# An antibody Fv against a DUF2249 domain protein

The starting design is an antibody Fv that sits on a helical patch and neighbouring loops of its target, a DUF2249 domain-containing protein from a Gammaproteobacteria bacterium. The target sequence may be just one domain of that protein. All structures and binding changes here are computed predictions, not measurements.

Target: MLDEKFFDASEMEPPAPFEQALSLLAELRPGEYLRMAHRMIPWPLLEYCQQRNLEHRVQSGETAKYDILFWYKQDTDRISHLFRGEP

Starting design: VH: QVQLPESGPRLVKPSETLSLTCSVSGESISNSKYSWTWIRQHPGKGLEWIGNIDYSGKTYYSPSLKTRLTISIDTSKNQFYLRLNSATAADTAVYYCARGRVFYNEDGDPISFIAVWGQGTTVTVSS VL: DIVMTQSPLSLPVTPGEPASISCRSSQSLLNDFDYYVLDWYLQKPGQSPQLLIYLAIARASGVPDRFSGSGSGTYFTLKISRVEAEDVGVYYCMQSVEYPGTFGQGTKVEIK

Here is the predicted structure of the unmutated complex.
Amino acid sequence: MLDEKFFDASEMEPPAPFEQALSLLAELRPGEYLRMAHRMIPWPLLEYCQQRNLEHRVQSGETAKYDILFWYKQDTDRISHLFRGEP
Amino acid sequence: QVQLPESGPRLVKPSETLSLTCSVSGESISNSKYSWTWIRQHPGKGLEWIGNIDYSGKTYYSPSLKTRLTISIDTSKNQFYLRLNSATAADTAVYYCARGRVFYNEDGDPISFIAVWGQGTTVTVSS
Amino acid sequence: DIVMTQSPLSLPVTPGEPASISCRSSQSLLNDFDYYVLDWYLQKPGQSPQLLIYLAIARASGVPDRFSGSGSGTYFTLKISRVEAEDVGVYYCMQSVEYPGTFGQGTKVEIK
């Protein structure tokens, strides 16, 4: 079972959502995943992850419009139970 | 891996047209994530953005060059082009083609930055 | 056109020491979706420019973590925590918040 790191960006002022997400992803380790609650899809952040062996999934959020999941590719078999329908 | 070799004549006579080709390999020029950019660097000077073209063929030009400048794309050859009419010695520079990464939002104000550069080709405009 | 002004224009450095370059814009580089569209490039001697930092703070893939970007509004900084010999060259900031894209004048970094 992967450990969740949670980050709610939905009410933050710029540049805090992007800056803090990058910081959390830099600290992320195999065996963990980041769940980011947000009001918009952070396309530049998704591209950043794609270049760094980090997988992502955008899905309907529990509290904000979106939940974005980020995890290391090696953990892909351990995370799919968290997937929900895309918005 | 994406590569962007520039090609074309290295010497252009004044009043003639400067024409360059950027041949894109390792990626489709039709990919909607990208824009295709020309940048130049005069001898001993800094970088100057010239213009770009997106996957749909829409162009943006530097105001100082707009009246002489054409950027075009040929998706079947995976190439894009620079034409600069009425060349003068002031057009002597190293010319780079480049790939811009573009992030579109639903409301139409894209975010872009230049991620991949060609190796550059020197063009001299001289008699 | 947005004017980009770099400082300093020449920066002699000692290997192992920090370096800092600033870039000031004539207007805010914040776009409608809360990103500062300010990028940093390094042009090593005899080479094409290479992207170091995009969106003011994001390191491009493969760029060492000794490079960091910061800033907001109209004032931005590139820092090198410990300069190495391979870091010599000309550093440019660039805005792409509106057309035409514009570069700073460049900062030449060299080992003294």

Numbering runs sequentially along each chain and follows no antibody scheme.

The light chain makes most of the contacts. In CDR-L1, Leu30 and Asp34 lie against the target's Pro14, and Tyr36 against its Pro15. Light-chain Tyr35 and Leu55 both cover the target's Phe18 and Pro44. Further along CDR-L2, Ile57 meets the target's Phe18, Glu19 and Leu22, and Ala58 also touches Phe18. Light-chain Arg59 and Ala60 form backbone hydrogen bonds with the target's Arg52, while Ser61 rests on its Gln51.

The heavy chain contributes through CDR-H3, where Arg101 forms a salt bridge with the target's Glu47 and Phe103 lies across its Trp43, Pro44 and Glu47. Each mutant is built on, and compared with, the best design so far, called the baseline.

## Light-chain Ala58Val and Arg59Gln

Taken as a whole, the Ala58Val and Arg59Gln mutant is predicted to bind far less tightly than the baseline. It has no reliable placement, so only the old contacts can guide us. Light-chain Ala58 sits against the target's Phe18, where a branched valine may not fit. Glutamine could keep the backbone bond from light-chain position 59 to the target's Arg52, but it removes a positive charge. Either swap could be responsible.

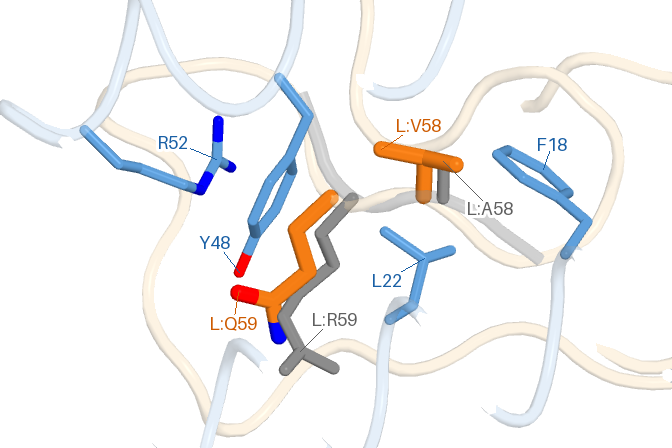
Light-chain Ala58Val and Arg59Gln are shown with the target's Phe18, Leu22, Tyr48 and Arg52, with old side chains in gray, new ones in orange and target residues in blue. The close-ups each come from a single predicted structure, whose polar contacts are dashed; the text goes by what most predictions agree on, which may be fewer bonds.

## Light-chain Tyr54Thr and Ala58Ile

The modelled complex with Tyr54Thr and Ala58Ile is much weaker than the baseline, and its arrangement is uncertain. Light-chain Tyr54, a framework residue, only grazes the target's Tyr48 and Gln51, though its ring may support the adjacent loop. Isoleucine again puts a branched side chain beside the target's Phe18. Crowding there would fit both mutants at light-chain position 58, but each carries another swap.

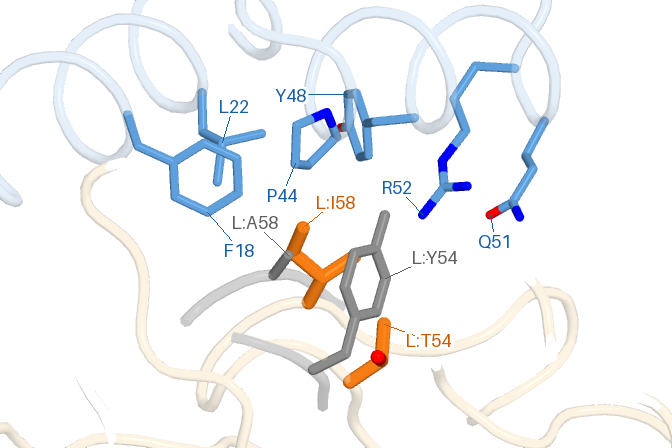
Light-chain Tyr54Thr and Ala58Ile are shown with the target's Phe18, Tyr48, Gln51 and nearby residues.

## Light-chain Asp34Asn and Leu55Pro

Asp34Asn with Leu55Pro sharply weakens predicted binding, leaving no dependable pose. Asparagine keeps the size of light-chain Asp34, beside the target's Pro14, but drops its charge. Proline shortens the side chain that covers the target's Phe18 and Pro44 and constrains the CDR-L2 backbone. That looks like the more disruptive change, although the pair cannot be separated.

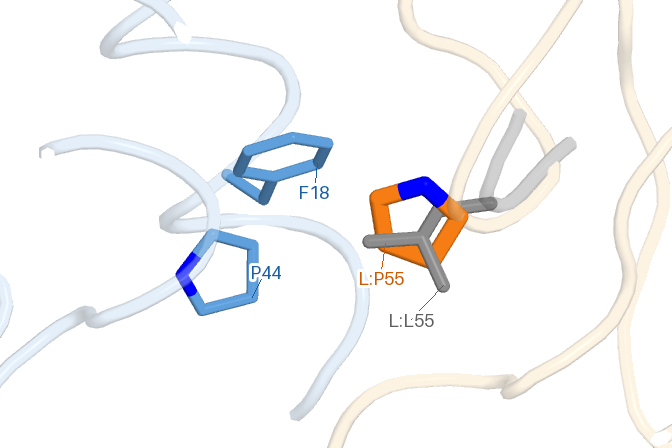
Light-chain Leu55Pro is shown with the target's Phe18 and Pro44.

## Light-chain Tyr35Arg and Arg59Ile

Tyr35Arg with Arg59Ile seems to hurt binding badly in the model, which finds no convincing fit. The ring of light-chain Tyr35 suits the nonpolar faces of the target's Phe18 and Pro44, and a flexible, charged arginine is probably a poor substitute. Isoleucine also places a branched side chain where the light-chain backbone bonds to the target's Arg52.

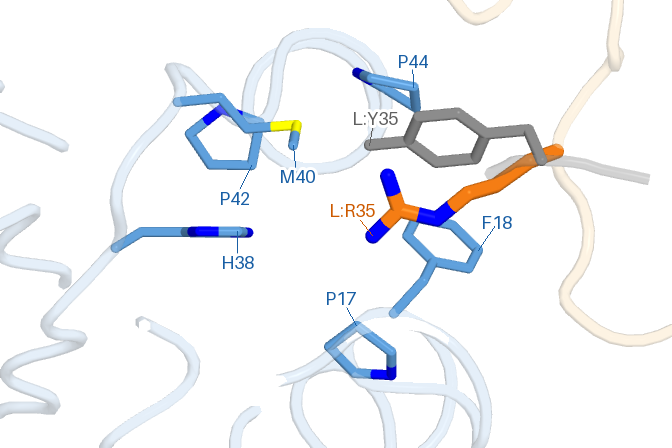
Light-chain Tyr35Arg is shown with the target's Phe18, Pro42, Pro44 and nearby residues.

## Heavy-chain Phe103Leu and light-chain Ser61Gly

With Phe103Leu and Ser61Gly, predicted engagement of the target stays about the same. Heavy-chain Leu103 covers the target's Trp43, Pro44 and Glu47 as phenylalanine does, suggesting that this spot needs no aromatic ring. Light-chain Gly61 gives up the serine's packing on the target's Gln51 and only brushes Gln51 and Arg52. Meanwhile, heavy-chain Asn105 gains contact with the target's Trp43, so small gains and losses may cancel. Neither swap is kept.

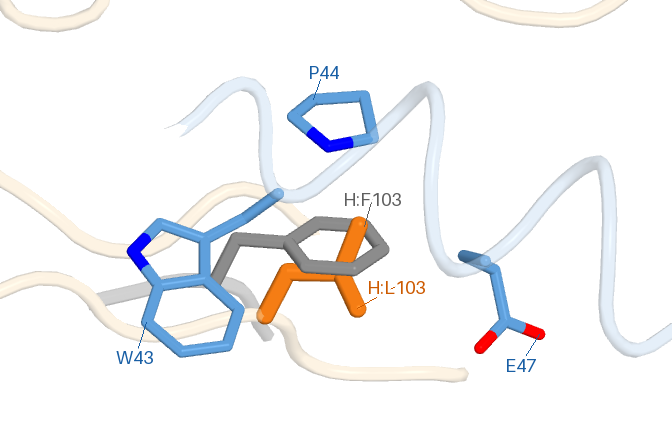
Heavy-chain Phe103Leu is shown with the target's Trp43, Pro44 and Glu47.

## Light-chain Tyr35Phe and Ala60His

If Tyr35Phe and Ala60His are introduced, binding is expected to change little. Light-chain Phe35 still covers the target's Phe18 and Pro44 and also reaches Pro42, so the tyrosine hydroxyl appears dispensable. Light-chain His60 loses the backbone bond to the target's Arg52 and is left skimming it. Elsewhere in the light chain, Tyr36 gains the target's Pro14 while Ser61 loses its Gln51. The starting design remains the baseline.

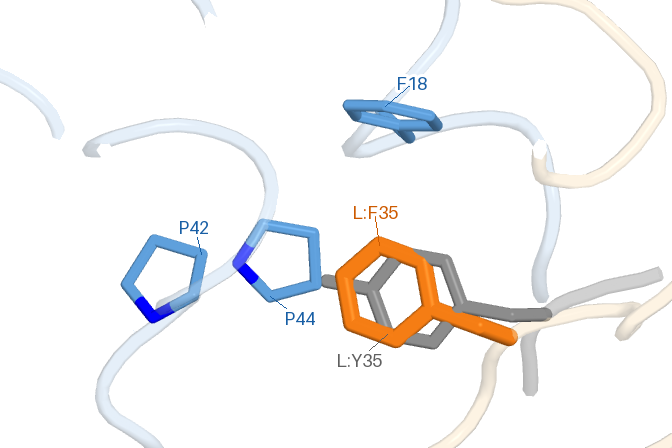
Light-chain Tyr35Phe is shown with the target's Phe18, Pro42 and Pro44.

## Heavy-chain Arg101Tyr and light-chain Tyr35Ser

The Arg101Tyr and Tyr35Ser mutant may well bind far less tightly than the baseline, and the model cannot place it with confidence. Tyrosine lacks the charge that pairs heavy-chain Arg101 with the target's Glu47. Serine is small and polar, and probably leaves the target's Phe18 and Pro44 partly uncovered. Either loss could account for the result.

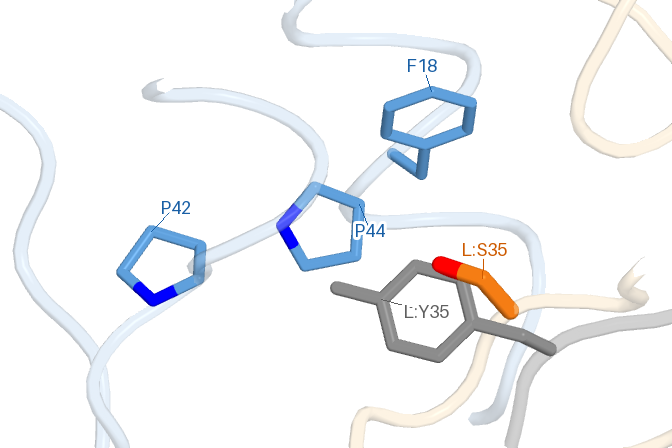
Light-chain Tyr35Ser is shown with the target's Phe18, Pro42 and Pro44.

## Light-chain Tyr35Phe and Arg59Ile

The complex with Tyr35Phe and Arg59Ile is predicted to be weaker than the baseline. Light-chain Phe35 keeps its place on the target's Phe18 and Pro44, and light-chain Ile59 keeps the backbone bond to its Arg52, so the contacts do not explain the drop. Since Tyr35Phe is tolerated alongside Ala60His, suspicion falls on Arg59Ile, perhaps through loop shape or charge. The decline is milder than when Arg59Ile accompanies Tyr35Arg, which supports a ring at light-chain position 35.

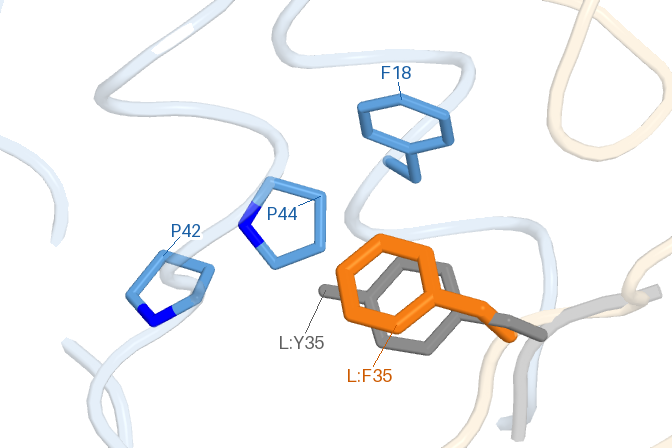
Light-chain Tyr35Phe is shown with the target's Phe18, Pro42 and Pro44.

## Light-chain Ile57Leu and Ser61Pro

Ile57Leu with Ser61Pro greatly improves predicted binding, and this mutant becomes the baseline. Light-chain Leu57 stays on the target's Phe18 and Glu19 but releases Leu22, which light-chain Ala58 picks up. Light-chain Pro61 rests on the target's Gln51 as serine does, and framework Ser72 of the same chain now reaches the target's Pro15. Leucine branches farther from the backbone and may let the loop seat better, while proline may stiffen it. Neither swap can be credited alone.

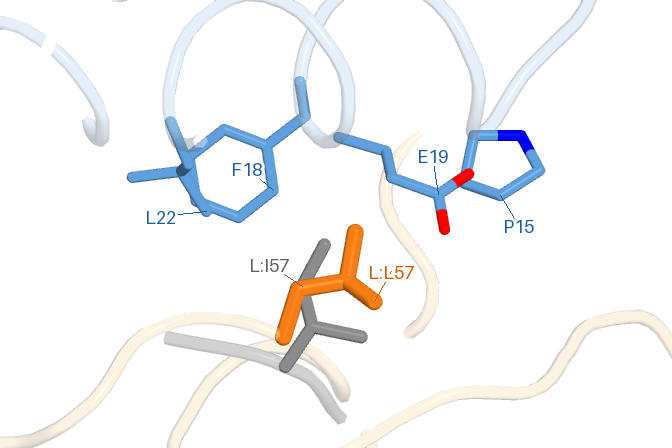
Light-chain Ile57Leu is shown with the target's Pro15, Phe18, Glu19 and Leu22.

## Heavy-chain Arg101Tyr and light-chain Leu57Met

Arg101Tyr with Leu57Met appears to damage modelled binding severely, and no trustworthy pose emerges. Once again the charged partner of the target's Glu47 is gone. Methionine is still hydrophobic, but its flexible chain may fit the target's Phe18 and Glu19 less neatly than leucine. The recurring heavy-chain swap is the likelier cause, though it is not isolated.

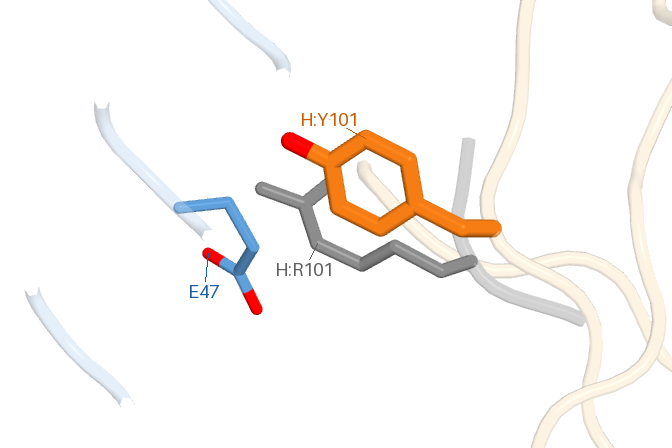
Heavy-chain Arg101Tyr is shown with the target's Glu47, with the mutant laid onto the baseline's pose.

## Light-chain Phe33Met and Asp34Glu

With Phe33Met and Asp34Glu, predicted engagement strengthens, and both swaps pass into the baseline. Light-chain Phe33 has only glancing contact with the target's Met40, whereas Met33 settles against its Trp43. Light-chain Glu34 keeps the target's Pro14, adds Met40 and forms a salt bridge with Arg39. Its extra methylene plausibly carries the acid to a charge that aspartate cannot reach. Light-chain Tyr36 also gains the target's Pro14, while Ala58 loses its Leu22. Both swaps add contacts, so either may contribute.

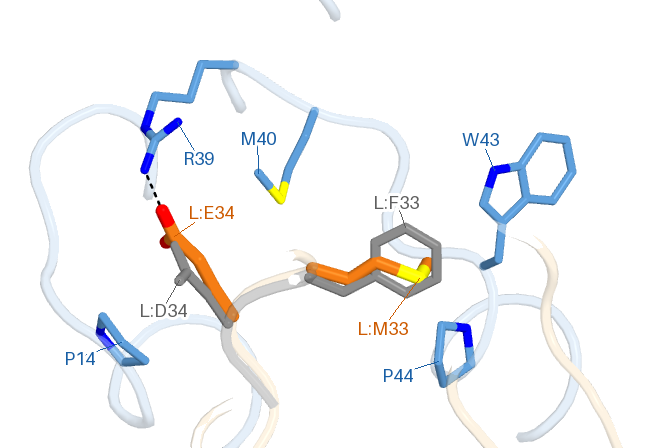
Light-chain Phe33Met and Asp34Glu are shown with the target's Pro14, Arg39, Met40, Trp43 and Pro44.

## Light-chain Tyr35Asp and Arg59Gly

If Tyr35Asp and Arg59Gly are introduced, the forecast is a large loss of binding. The Fv moves to a different pose. Light-chain Asp35 leaves the target's Phe18 and Pro44 for a salt bridge with its Lys65 and a hydrogen bond to its Tyr66. Light-chain Gly59 has no lasting contact with the target. An acid probably suits the original nonpolar patch poorly, and glycine may loosen CDR-L2. The new polar bonds do not make up for what is lost.

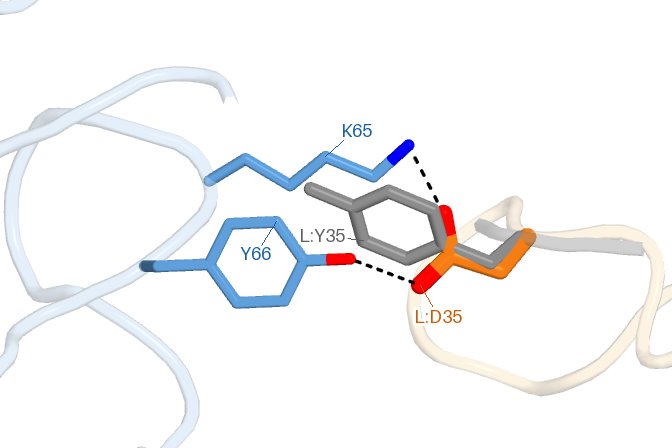
Light-chain Tyr35Asp is shown with the target's Lys65 and Tyr66, with the baseline laid onto the new pose.

## Heavy-chain Phe103Arg and light-chain Glu34Leu

The Phe103Arg and Glu34Leu mutant is expected to bind far less tightly than the baseline, and has no well-defined pose. Leucine cannot keep the salt bridge from light-chain Glu34 to the target's Arg39. Arginine at heavy-chain position 103 could in principle pair with the target's Glu47, but it puts a charge where phenylalanine and leucine both lie comfortably on the target's Trp43 and Pro44. Both swaps may be mismatches.

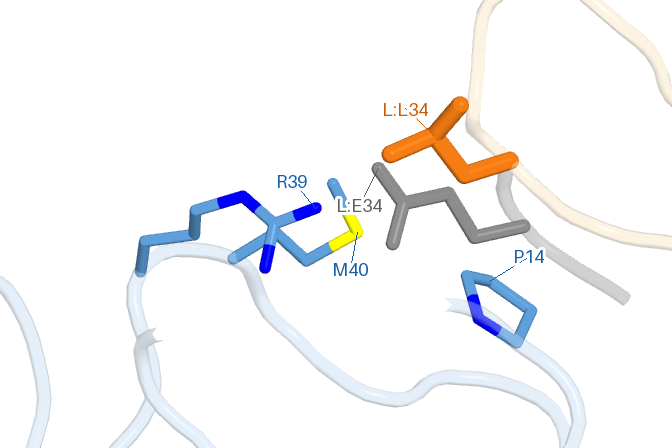
Light-chain Glu34Leu is shown with the target's Pro14, Arg39 and Met40.

## Heavy-chain Phe103Ile and light-chain Ala60Asp

The computed complex with Phe103Ile and Ala60Asp is tighter than the baseline, and both swaps are kept. Heavy-chain Ile103 still covers the target's Trp43, Pro44 and Glu47. Heavy-chain Asn105 and Glu106 now also lie against that tryptophan, with Glu106 hydrogen bonding to it, perhaps because a smaller side chain lets CDR-H3 approach. Heavy-chain Arg101 loses packing on the target's Glu47 but retains the salt bridge.

Light-chain Ala60 by now only grazes the target's Arg52, and Asp60 lightly touches both that residue and Gln51. An acid near arginine may help without forming a salt bridge, so the gain belongs to the pair.

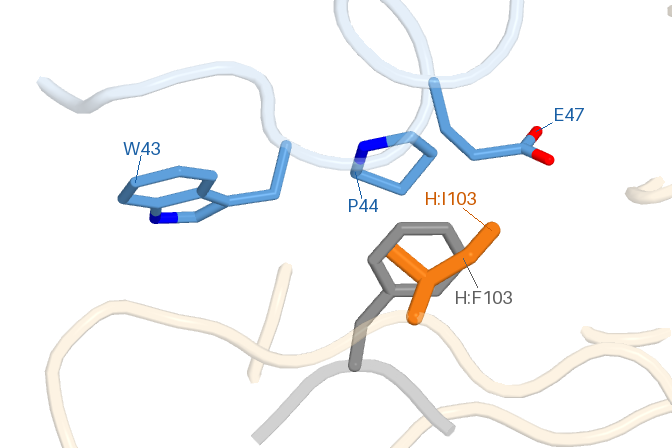
Heavy-chain Phe103Ile is shown with the target's Trp43, Pro44 and Glu47.

## Heavy-chain Arg101Tyr and Asn105Ile

Arg101Tyr with Asn105Ile greatly weakens predicted binding, so the baseline stands. Heavy-chain Arg101 has both the salt bridge to the target's Glu47 and a hydrogen bond to its Gln51. Tyr101 lies against Glu47 and hydrogen bonds to it, but offers no charge pairing and loses Gln51. Heavy-chain Ile105 fails to hold the asparagine's contact with the target's Trp43. The change also reaches the light chain, where Met33 loses the target's Pro44, its partner in this baseline, and Glu34 loses its Met40.

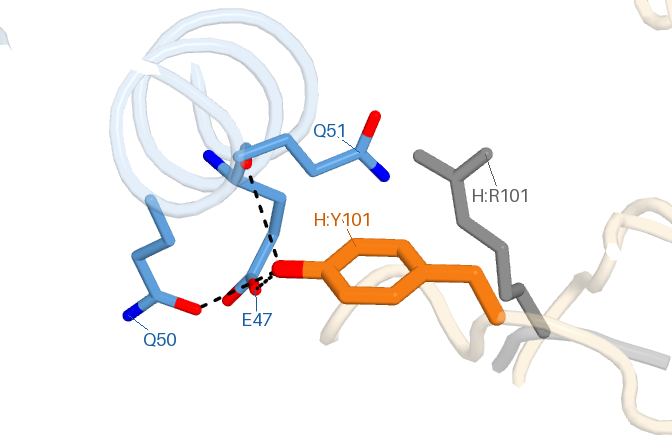
Heavy-chain Arg101Tyr is shown with the target's Glu47, Gln50 and Gln51.

## The resulting design

The best design carries heavy-chain Phe103Ile and light-chain Phe33Met, Asp34Glu, Ile57Leu, Ala60Asp and Ser61Pro. It is predicted to bind far better than the starting design, and its interface is modelled with confidence.

Final design: VH: QVQLPESGPRLVKPSETLSLTCSVSGESISNSKYSWTWIRQHPGKGLEWIGNIDYSGKTYYSPSLKTRLTISIDTSKNQFYLRLNSATAADTAVYYCARGRVIYNEDGDPISFIAVWGQGTTVTVSS VL: DIVMTQSPLSLPVTPGEPASISCRSSQSLLNDMEYYVLDWYLQKPGQSPQLLIYLALARDPGVPDRFSGSGSGTYFTLKISRVEAEDVGVYYCMQSVEYPGTFGQGTKVEIK

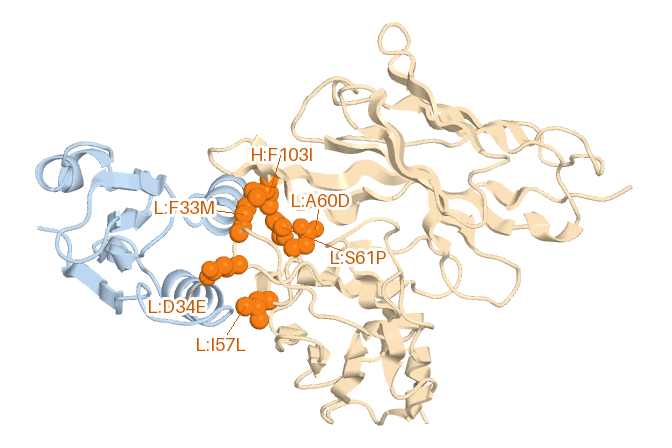
The whole final complex is shown with the target in pale blue, the binder in pale orange and the side chains that differ from the start as orange spheres.

## What this target wants from a binder

Because every mutant pairs two swaps, preferences at single positions are inferences. The predictions favor nonpolar cover for the target's Phe18 and Pro44, with an aromatic ring at light-chain position 35 and leucine at 55. Along the rest of CDR-L2, they favor Leu57 together with Pro61, a small Ala58 against the target's Phe18 and Tyr48, and Arg59 with its backbone bond to the target's Arg52. Light-chain Tyr54 ends up hydrogen bonded to the target's Gln51, while Leu30 and Tyr36 cover its Pro14 and Pro15.

Around this core, the predictions favor matched charges: heavy-chain Arg101 for the target's Glu47, and light-chain Glu34, introduced with Met33, for its Arg39. The target's Trp43 suits a hydrophobic residue at heavy-chain position 103, with Asn105 and Glu106 alongside. Isoleucine there, paired with light-chain Asp60, fares best.

The swaps to avoid are those found only in mutants with weaker predicted binding. In the light chain, these chiefly put charged or small polar residues at 35, proline at 55 or branched residues at 58, or remove Tyr54, Arg59 or the acid at 34. In the heavy chain, they put tyrosine at 101, arginine at 103 or isoleucine at 105.